Minibinder design against a Fluviicoccus MarR family regulator

The target was a MarR family transcriptional regulator for hemolysin from Fluviicoccus, possibly a single domain of the full protein. The binding site lay mostly on its helices and mixed aromatic and aliphatic side chains with charged ones.

Target sequence: MTYSIEEQFTLSVHQAAHSWRRALDRRLRDLGLGRSGWMTISVIARAESPLSQVEISTFIGVEGATMVTTLDRLEKAGLVQRVSHQVDRRIKLVSLTEEGMALYARLKQVADAAREDLLTGFGKEELAEATALLDRVRDIAERLR

Starting binder, 63 residues forming two helices: MTEEEAKALRRRWLELQRQKEAVARALARVGHSGPEARRLQARYDDLQQQQDRIKAKLEASLF

Predicted starting complex, target first:
């Protein structure tokens, strides 16, 4: 029944990440877009210039058909708009509308509030020590390949 | 993270994507086995790891 401390640590990393994501998703549900919608909005908001559908779907890691459906829904909701590509007319570029930018700002507010709610019971020193430990684990894992 | 920092990370991610695509084209010419194929695959994996780290930073600023 007893896990080694290494196994216990591994389990905690996976469970904490999973539970955190679920808590955030519950709070974002009120925005009405689902995970694919708000991920798409955030990717577009952070671009220096309008993105093609392929660029968005490649970053998010979803199939092109799924991306078309998501973008169509966002356009109908008035959150994104199409822009012509200067060189290749087959390329559809996407940018946020003013309403899309406002929704992005609300997304950031919801995410910040969720982080505060989840972490308010922890000391700053405690969080800094845990962060440093997790950063070292990440660095080692990236080197071991 | 400022919005300017997020845009810079997105730009770096895109540059890594272009490099990965170039490596993928080189792999298509060389085939799937041999020392050169293994070197190209290792480079592809390294570029992917760099992209994953950038994506995690961008997502963490929202979560």
């Amino acid at each position: 029944m007893t896990y080694s401390i290494e196994e216990q640590f591994t389990l905690s990393v996976h469970q904490a990440a999973h539970s955190w994501r679920r808590a955030l998703d519950r709070r974002l549900r009120d925005l009405g877009l689902g995970r694919s919608g708000w991920m798409t909005i955030s990717v577009i908001a952070r671009a220096e210039s309008p993105l093609s559908q392929v660029e968005i779907s490649t970053f998010i890691g979803v199939e092109g058909a799924t991306m078309v459906t998501t973008l169509d829904r966002l356009e109908k909701a008035g959150l994104v708009q199409r822009v012509s590509h200067q060189v290749d007319r087959r390329i559809k570029l996407v940018s946020l509308t003013e309403e899309g930018m406002a929704l992005y700002a609300r997304l950031k507010q919801v995410a910040d509030a969720a982080r505060e709610d989840l972490l308010t019971g922890f000391g700053k020193e405690e969080l800094a020590e845990a962060t440093a430990l997790l950063d070292r684990v990440r660095d080692i894992a990236e080197r071991l390949r | 993270m400022t919005e300017e920092e997020a845009k810079a990370l997105r730009r770096r991610w895109l540059e890594l994507q272009r490099q990965k695509e170039a490596v993928a084209r080189a792999l298509a010419r060389v085939g799937h086995s041999g020392p050169e194929a293994r070197r190209l695959q290792a480079r592809y994996d390294d570029l992917q790891q760099q992209q994953d780290r950038i994506k995690a930073k961008l997502e963490a600023s929202l979560f």

All structures and outcomes below came from a structural model and remain predictions, untested by experiment. Each step applied replacements to the parent sequence, the best design up to that point, and was compared with it. Residues belong to the binder unless labelled as the target's.

Step 1. R10M changed a first-helix arginine that lay against target F59, and F63Y changed the C-terminal residue, which touched target L24 and W38 and hydrogen-bonded through its backbone to target W20. Predicted binding was greatly improved, and this became the parent sequence. M10 packed against target V43, R46, A47 and F59, while Y63 met target R21, L24 and W38 and hydrogen-bonded to target R35. Methionine probably suited that largely nonpolar patch better than a charge beside target R46, although either replacement could have driven the gain.

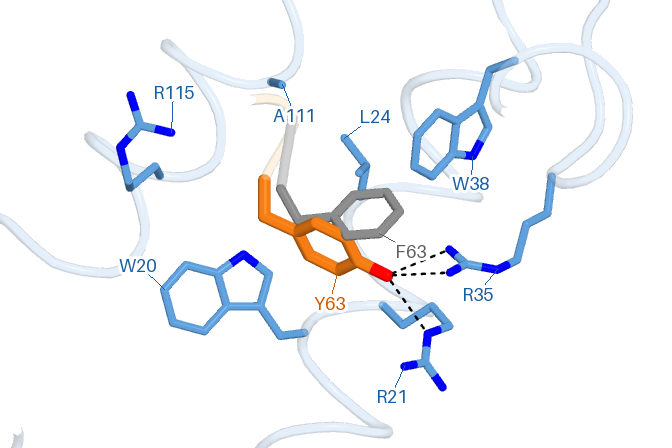
F63Y near target W20, R21, L24, R35 and W38, with the old side chain gray, the new one orange and target residues blue. Each close-up shows one of several predicted models, with close polar atoms joined by dashes; the text goes by what most predictions agree on, which may be fewer bonds.

Step 2. K20R altered a first-helix residue with no lasting target contact. Q49L, in the second helix, replaced a glutamine that touched target E142 and hydrogen-bonded to its backbone. Predicted binding was essentially unchanged, and neither was kept. R20 remained unengaged, and L49 still leaned on target E142, suggesting that the lost hydrogen bond had contributed little.

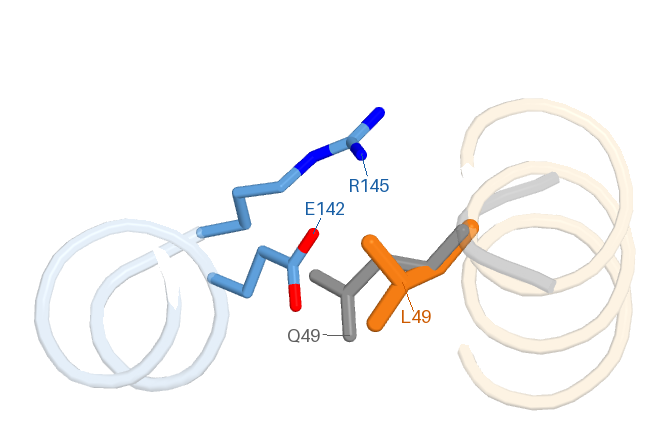
Q49L with target E142 and R145.

Step 3. Y44H, Q49L and E59V all fell in the second helix. Y44 had no regular partner, Q49 bonded to the backbone of target E142, and E59 grazed target M39 and R46. The modelled interaction got stronger, and all three entered the parent sequence. L49 now rested on target R145, V59 only brushed target M39, and H44 made no stable contact. L62 gained target S42, while R53 lost both a salt bridge to target D139 and its unfavorable closeness to target R138. Since Q49L had not helped in step 2, the other replacements or the combination probably mattered.

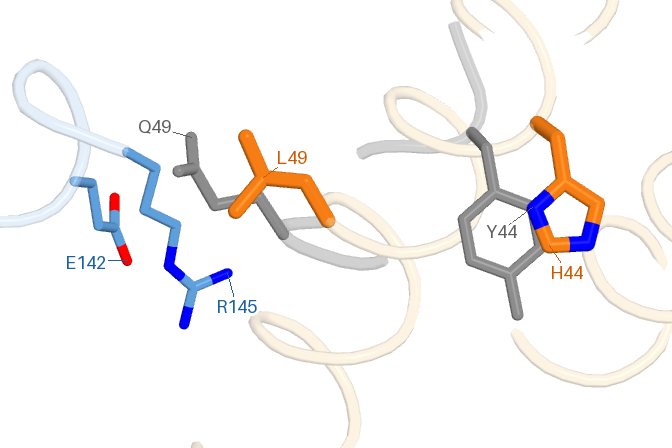
Q49L and Y44H, with target E142 and R145.

Step 4. L14R replaced a first-helix leucine packed against target L51 and E55, and S61K replaced a second-helix serine hydrogen-bonded to target R46. The design was predicted to bind much worse and was discarded. R14 formed a salt bridge with target E55 and hydrogen bonds to target S49 and P50. However, K61 lost the serine's bond, and E3 separated from target Y104. Placing a lysine near target R46, K108 and R115 may have caused repulsion.

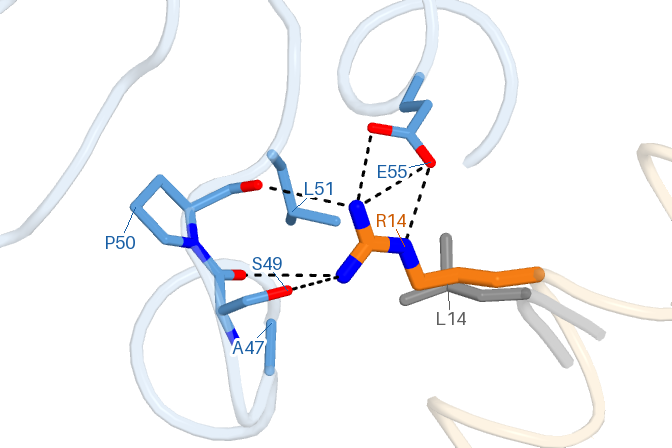
L14R with target A47, S49, P50, L51 and E55.

Step 5. A6D and K7Q changed first-helix neighbors that both lay on target R46. Y63F removed the hydroxyl from a ring that bonded to target R35 and, in this parent sequence, touched target W20, R21 and L24. Predicted binding was reduced, so none was retained. D6 gained a salt bridge with target R46, Q7 moved to target E48, and F63 lost target R21 and R35 but bonded through its backbone to target R115. E3 left target Y104, and K55 lost its bond to target I60. The new ion pair apparently did not offset these losses.

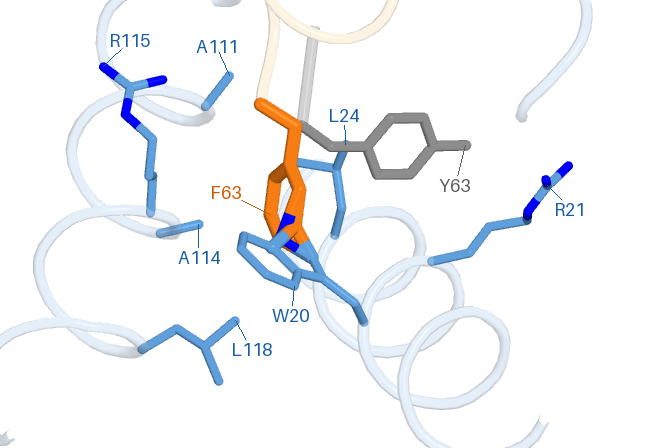
Y63F with target W20, R21, L24 and R115.

Step 6. A6G removed a methyl group resting on target R46, and M10I replaced the methionine spanning target V43, R46, A47 and F59. The modelled interaction got far weaker, and the pair was dropped. I10 no longer reached target F59, G6 hardly met target R46, and E3 and K7 lost their partners. A shorter, branched side chain at 10 and a helix-loosening glycine at 6 could each have unseated this helix.

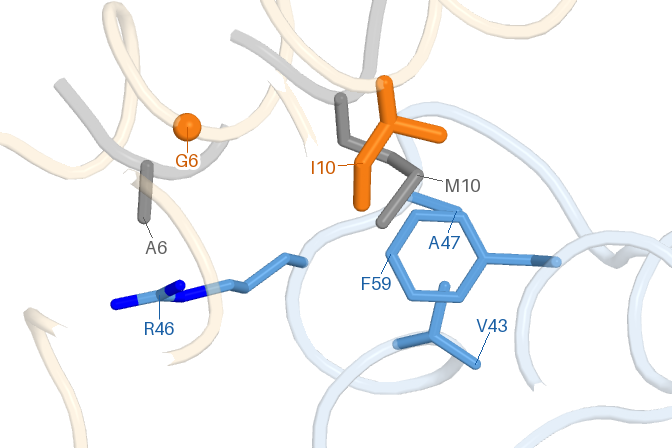
M10I and A6G with target V43, R46, A47 and F59.

Step 7. R11D reversed a first-helix charge paired with target E48. L14I changed the leucine on target L51 and E55, and L62F changed a second-helix leucine on target W38, S42 and R46. This variant was predicted to bind worse and was set aside. D11 bonded to the backbone of target E48 but put acid beside acid. I14 kept only target L51, and F62 only target W38. Charge repulsion and poorer shape matching were both plausible causes.

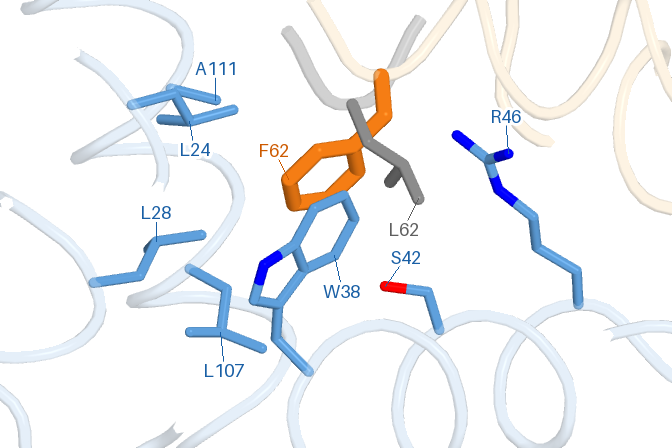
L62F with target L24, W38, S42 and R46.

Step 8. L14M replaced the leucine touching target L51 and E55, while D52E lengthened a second-helix acid with no settled contact. Predicted binding fell, and the parent sequence stayed. E52 made a salt bridge with target R145, and M14 touched only target E55. Methionine may have fitted less well than leucine, with an exposed ion pair offering little in return.

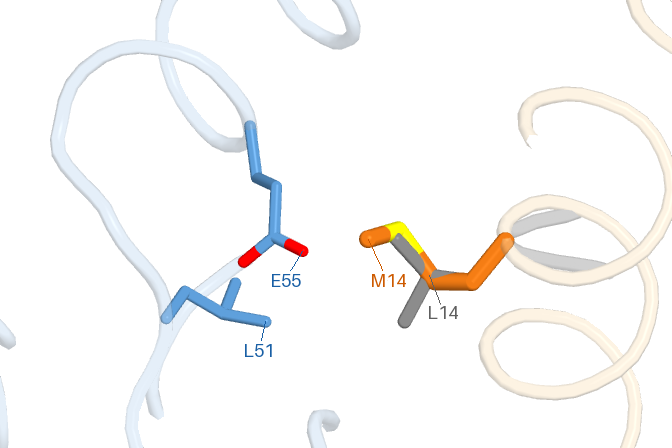
L14M with target L51 and E55.

Step 9. E4A and R18K changed first-helix residues that had no persistent contact with the target. The modelled interaction held about level, and neither was adopted. Both positions stayed clear of the target, which probably explained their tolerance. A new backbone hydrogen bond from S61 to target K108 brought no evident benefit.

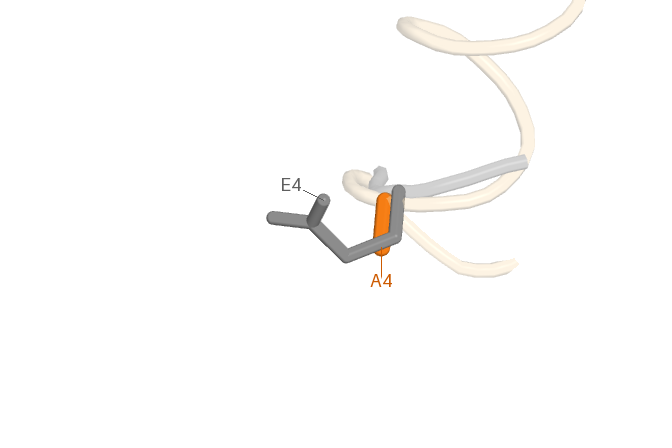
E4A, with no target residue close enough to draw.

Step 10. L14M was combined with Q17I, one helical turn along. L14 had packed on target L51 and E55, and Q17 had skimmed target T58. The design was predicted to bind worse and was not kept. M14 retained both partners this time, and I17 grazed target E55. K55 lost its bond to target I60, while Y63 gained contacts. These changes offered no clear explanation.

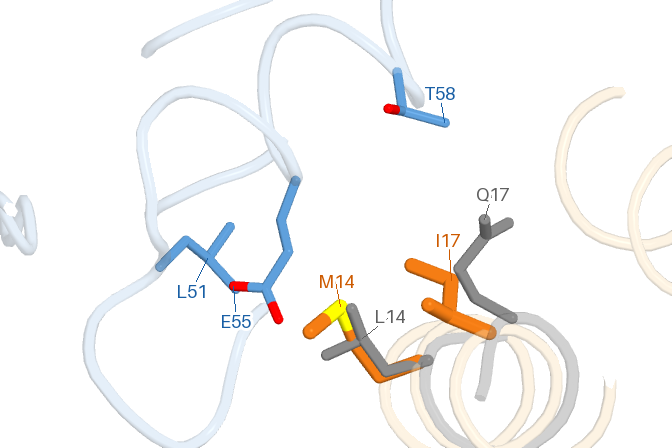
L14M and Q17I with target L51, E55 and T58.

Step 11. M10W enlarged the residue lying across target V43, R46, A47 and F59, and R11K replaced the arginine paired with target E48. Predicted binding was sharply reduced, and both were rejected. W10 reached target L51 but lost target R46, and K11 formed no salt bridge despite its charge. K7 and L14 also lost packing. The bulky indole may have displaced its neighbors, and lysine may have lacked arginine's reach.

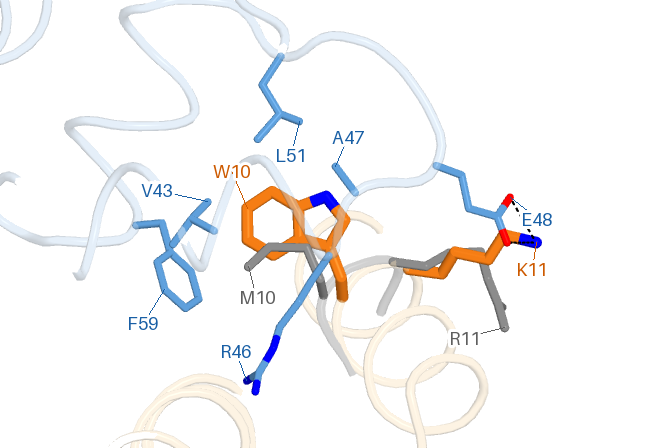
M10W and R11K with target V43, R46, A47, E48, L51 and F59.

Step 12. R53Y, L58A and L62V were made in the second helix. R53 had a salt bridge with target E142, L58 packed on target R46 and F59, and L62 on target W38, S42 and R46. The modelled interaction became much weaker, and none was carried forward. Y53 shifted to target R138, A58 kept only its backbone bond to target R46, and V62 touched only target W38. Shrinking both leucines probably underfilled the interface, compounding the lost ion pair.

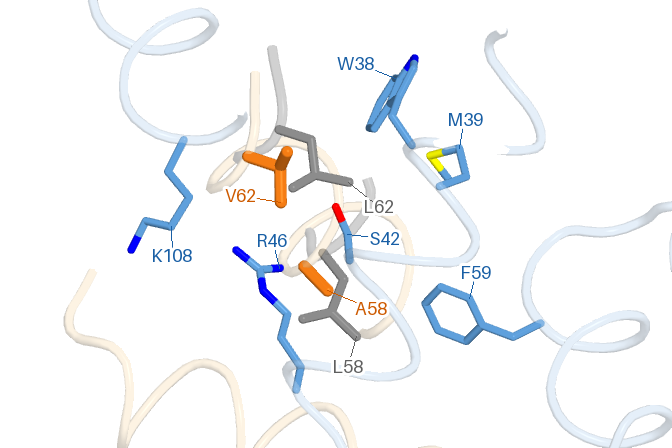
L62V and L58A with target W38, S42, R46 and F59.

Step 13. H32P in the connecting loop and A37G early in the second helix replaced residues without regular target partners. Predicted binding was about the same, so the parent sequence stood. Neither new residue engaged the target, although Y63 added packing on target R35. Distance from the interface likely made these replacements tolerable.

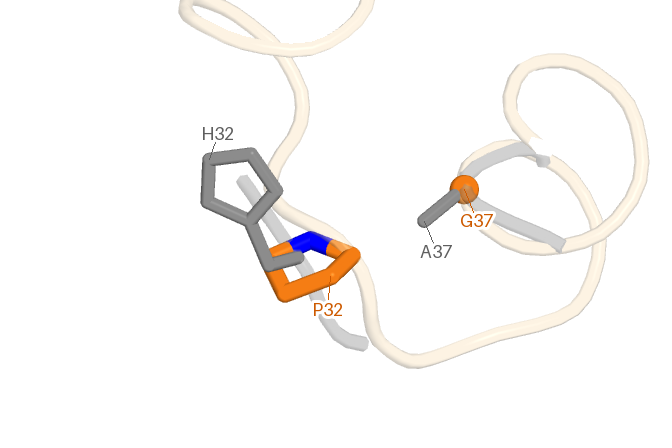
H32P and A37G, with the old binder laid onto the new pose and no target residue close enough to draw.

Step 14. K7R changed the lysine on target R46, W13I replaced a first-helix tryptophan covering target T58 and F59, and D52A removed an unpaired acid. The result was predicted to bind worse and was dropped. R7 bonded to the backbone of target R46 and touched target E48, I13 retained only target F59, and A52 stayed unengaged. New backbone bonds appeared elsewhere, but E3 and A6 lost their partners. Giving up the broad indole surface may have contributed.

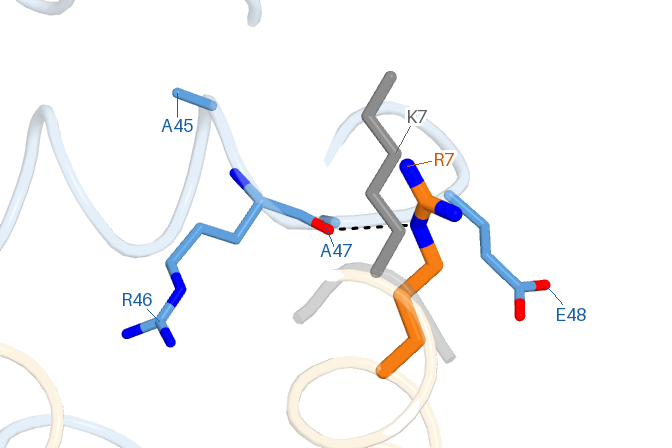
K7R with target A45, R46, A47 and E48.

Step 15. E3K, K7Y and L14Y ran along the first helix. E3 had hydrogen-bonded to target Y104, K7 touched target R46, and L14 touched target L51 and E55. The modelled interaction weakened, and the set was discarded. K3 had no stable partner. Y7 spread over target R46, A47 and E48, and Y14 added a bond to the backbone of target E55, but M10, R11 and L58 each lost packing. The larger rings possibly gained their contacts at the expense of existing ones.

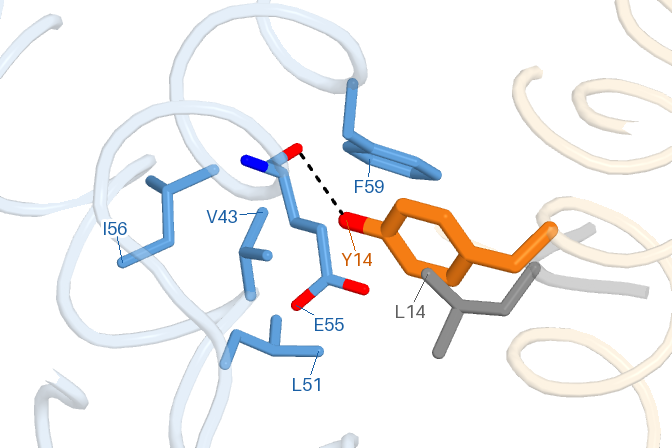
L14Y with target V43, L51, E55 and F59.

Step 16. Q17A shortened the glutamine that grazed target T58, and D52G replaced the unpaired second-helix aspartate. Predicted binding was reduced, and neither was retained. The new residues made no lasting contact, and K55 lost its bond to target I60. Direct contacts explained little, though glycine may have destabilized the helix.

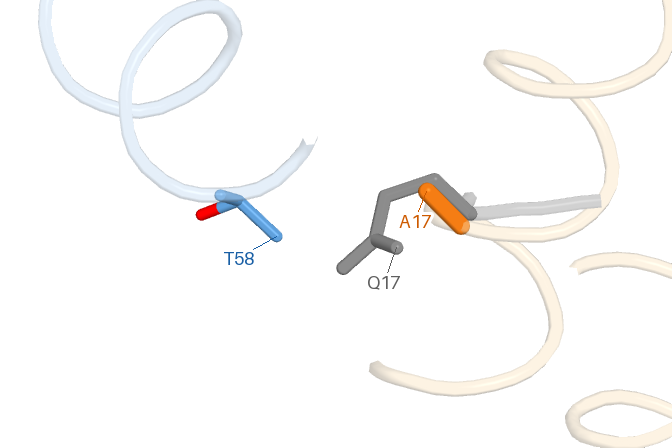
Q17A with target T58.

Step 17. L58R and L62Y replaced the second-helix leucines that together covered target W38, S42, R46 and F59. The design was predicted to bind far worse and was abandoned. The model could not place the binder reliably, so no new contacts could be assigned. A positive charge beside target R46 and a large ring in a leucine-sized space were possible causes.

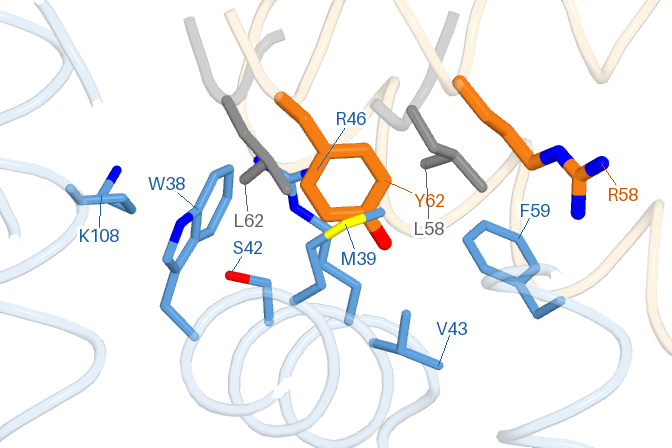
L62Y and L58R with target W38, S42, R46 and F59.

Step 18. H44Y restored the original residue at a position without a steady partner. Y63F altered the ring that touched target W20, R21 and L24 and bonded to target R35. Predicted binding was effectively unchanged, and the parent sequence remained. Y44 stayed unengaged, while F63 settled against target L28, R35, W38 and M39, and L62 lost target W38 and S42. The hydroxyl thus seemed dispensable when the ring found other packing, so Y63F alone probably did not explain step 5.

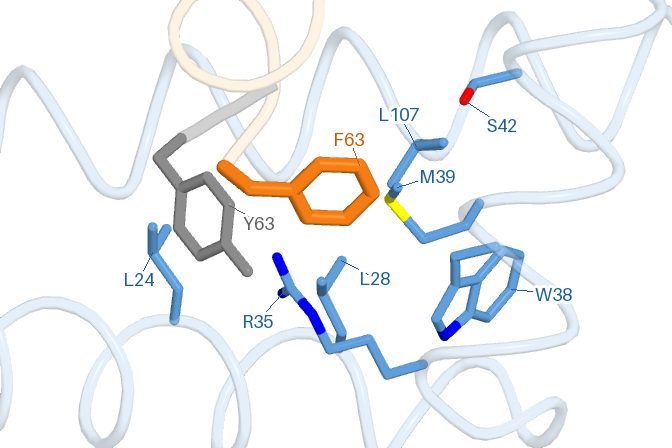
Y63F with target L24, L28, R35, W38 and M39.

Step 19. W13M replaced the tryptophan on target T58 and F59, and R53H the arginine paired with target E142. K55I replaced a second-helix lysine hydrogen-bonded to the backbone of target F59 and I60. The modelled interaction got much weaker, and all three were rejected. M13 kept both partners, but H53 and I55 made only glancing contact, and E3, K7 and L14 lost some packing. Losing the salt bridge and the lysine's bonds, which isoleucine cannot supply, was the likeliest cause.

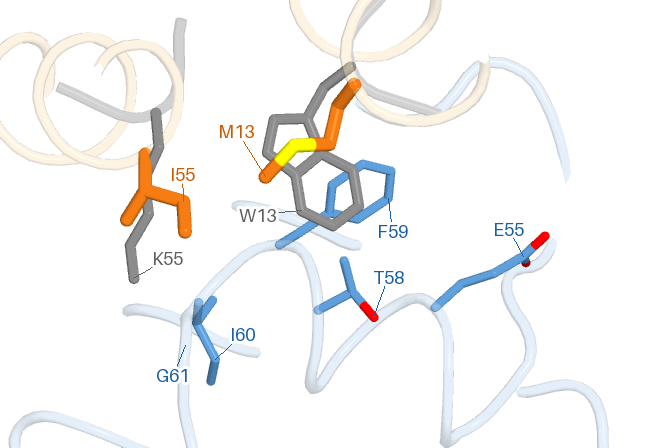
K55I and W13M with target T58, F59, I60 and G61.

The best design came from step 3 and carried R10M, Y44H, Q49L, E59V and F63Y. It had a confidently modelled interface and was predicted to bind far better than the starting binder.

Final sequence: MTEEEAKALMRRWLELQRQKEAVARALARVGHSGPEARRLQARHDDLQLQQDRIKAKLVASLY

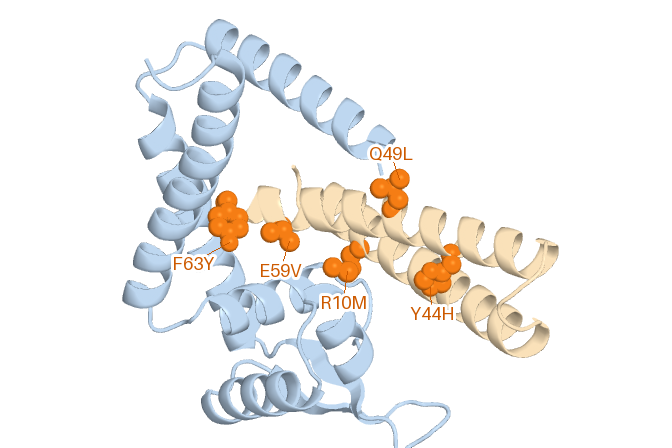
The final complex, with the target pale blue, the binder pale orange and side chains differing from the start as orange spheres.

Because replacements always came in groups, preferences at single positions remained inferences. The predictions favored nonpolar packing around target V43, R46 and F59, supplied by a flexible methionine at 10, a broad tryptophan at 13 and leucine at 58. They also favored leucine at 14, against target L51 and E55, and at 62, against target W38 and S42. Position 63 accommodated tyrosine or phenylalanine. Around this core, the preferred polar contacts were E3 with target Y104, R11 with target E48, R53 with target E142, K55 with the backbone of target F59 and I60, and S61 with target R46.

The predictions argued against resizing the core side chains, putting positive charge at 58 or 61 or an acid at 11, and introducing glycine at 6 or 52. Added salt bridges did not rescue designs that lost existing contacts, and positions 4, 18, 20, 32 and 37 tolerated the replacements tried without predicted benefit.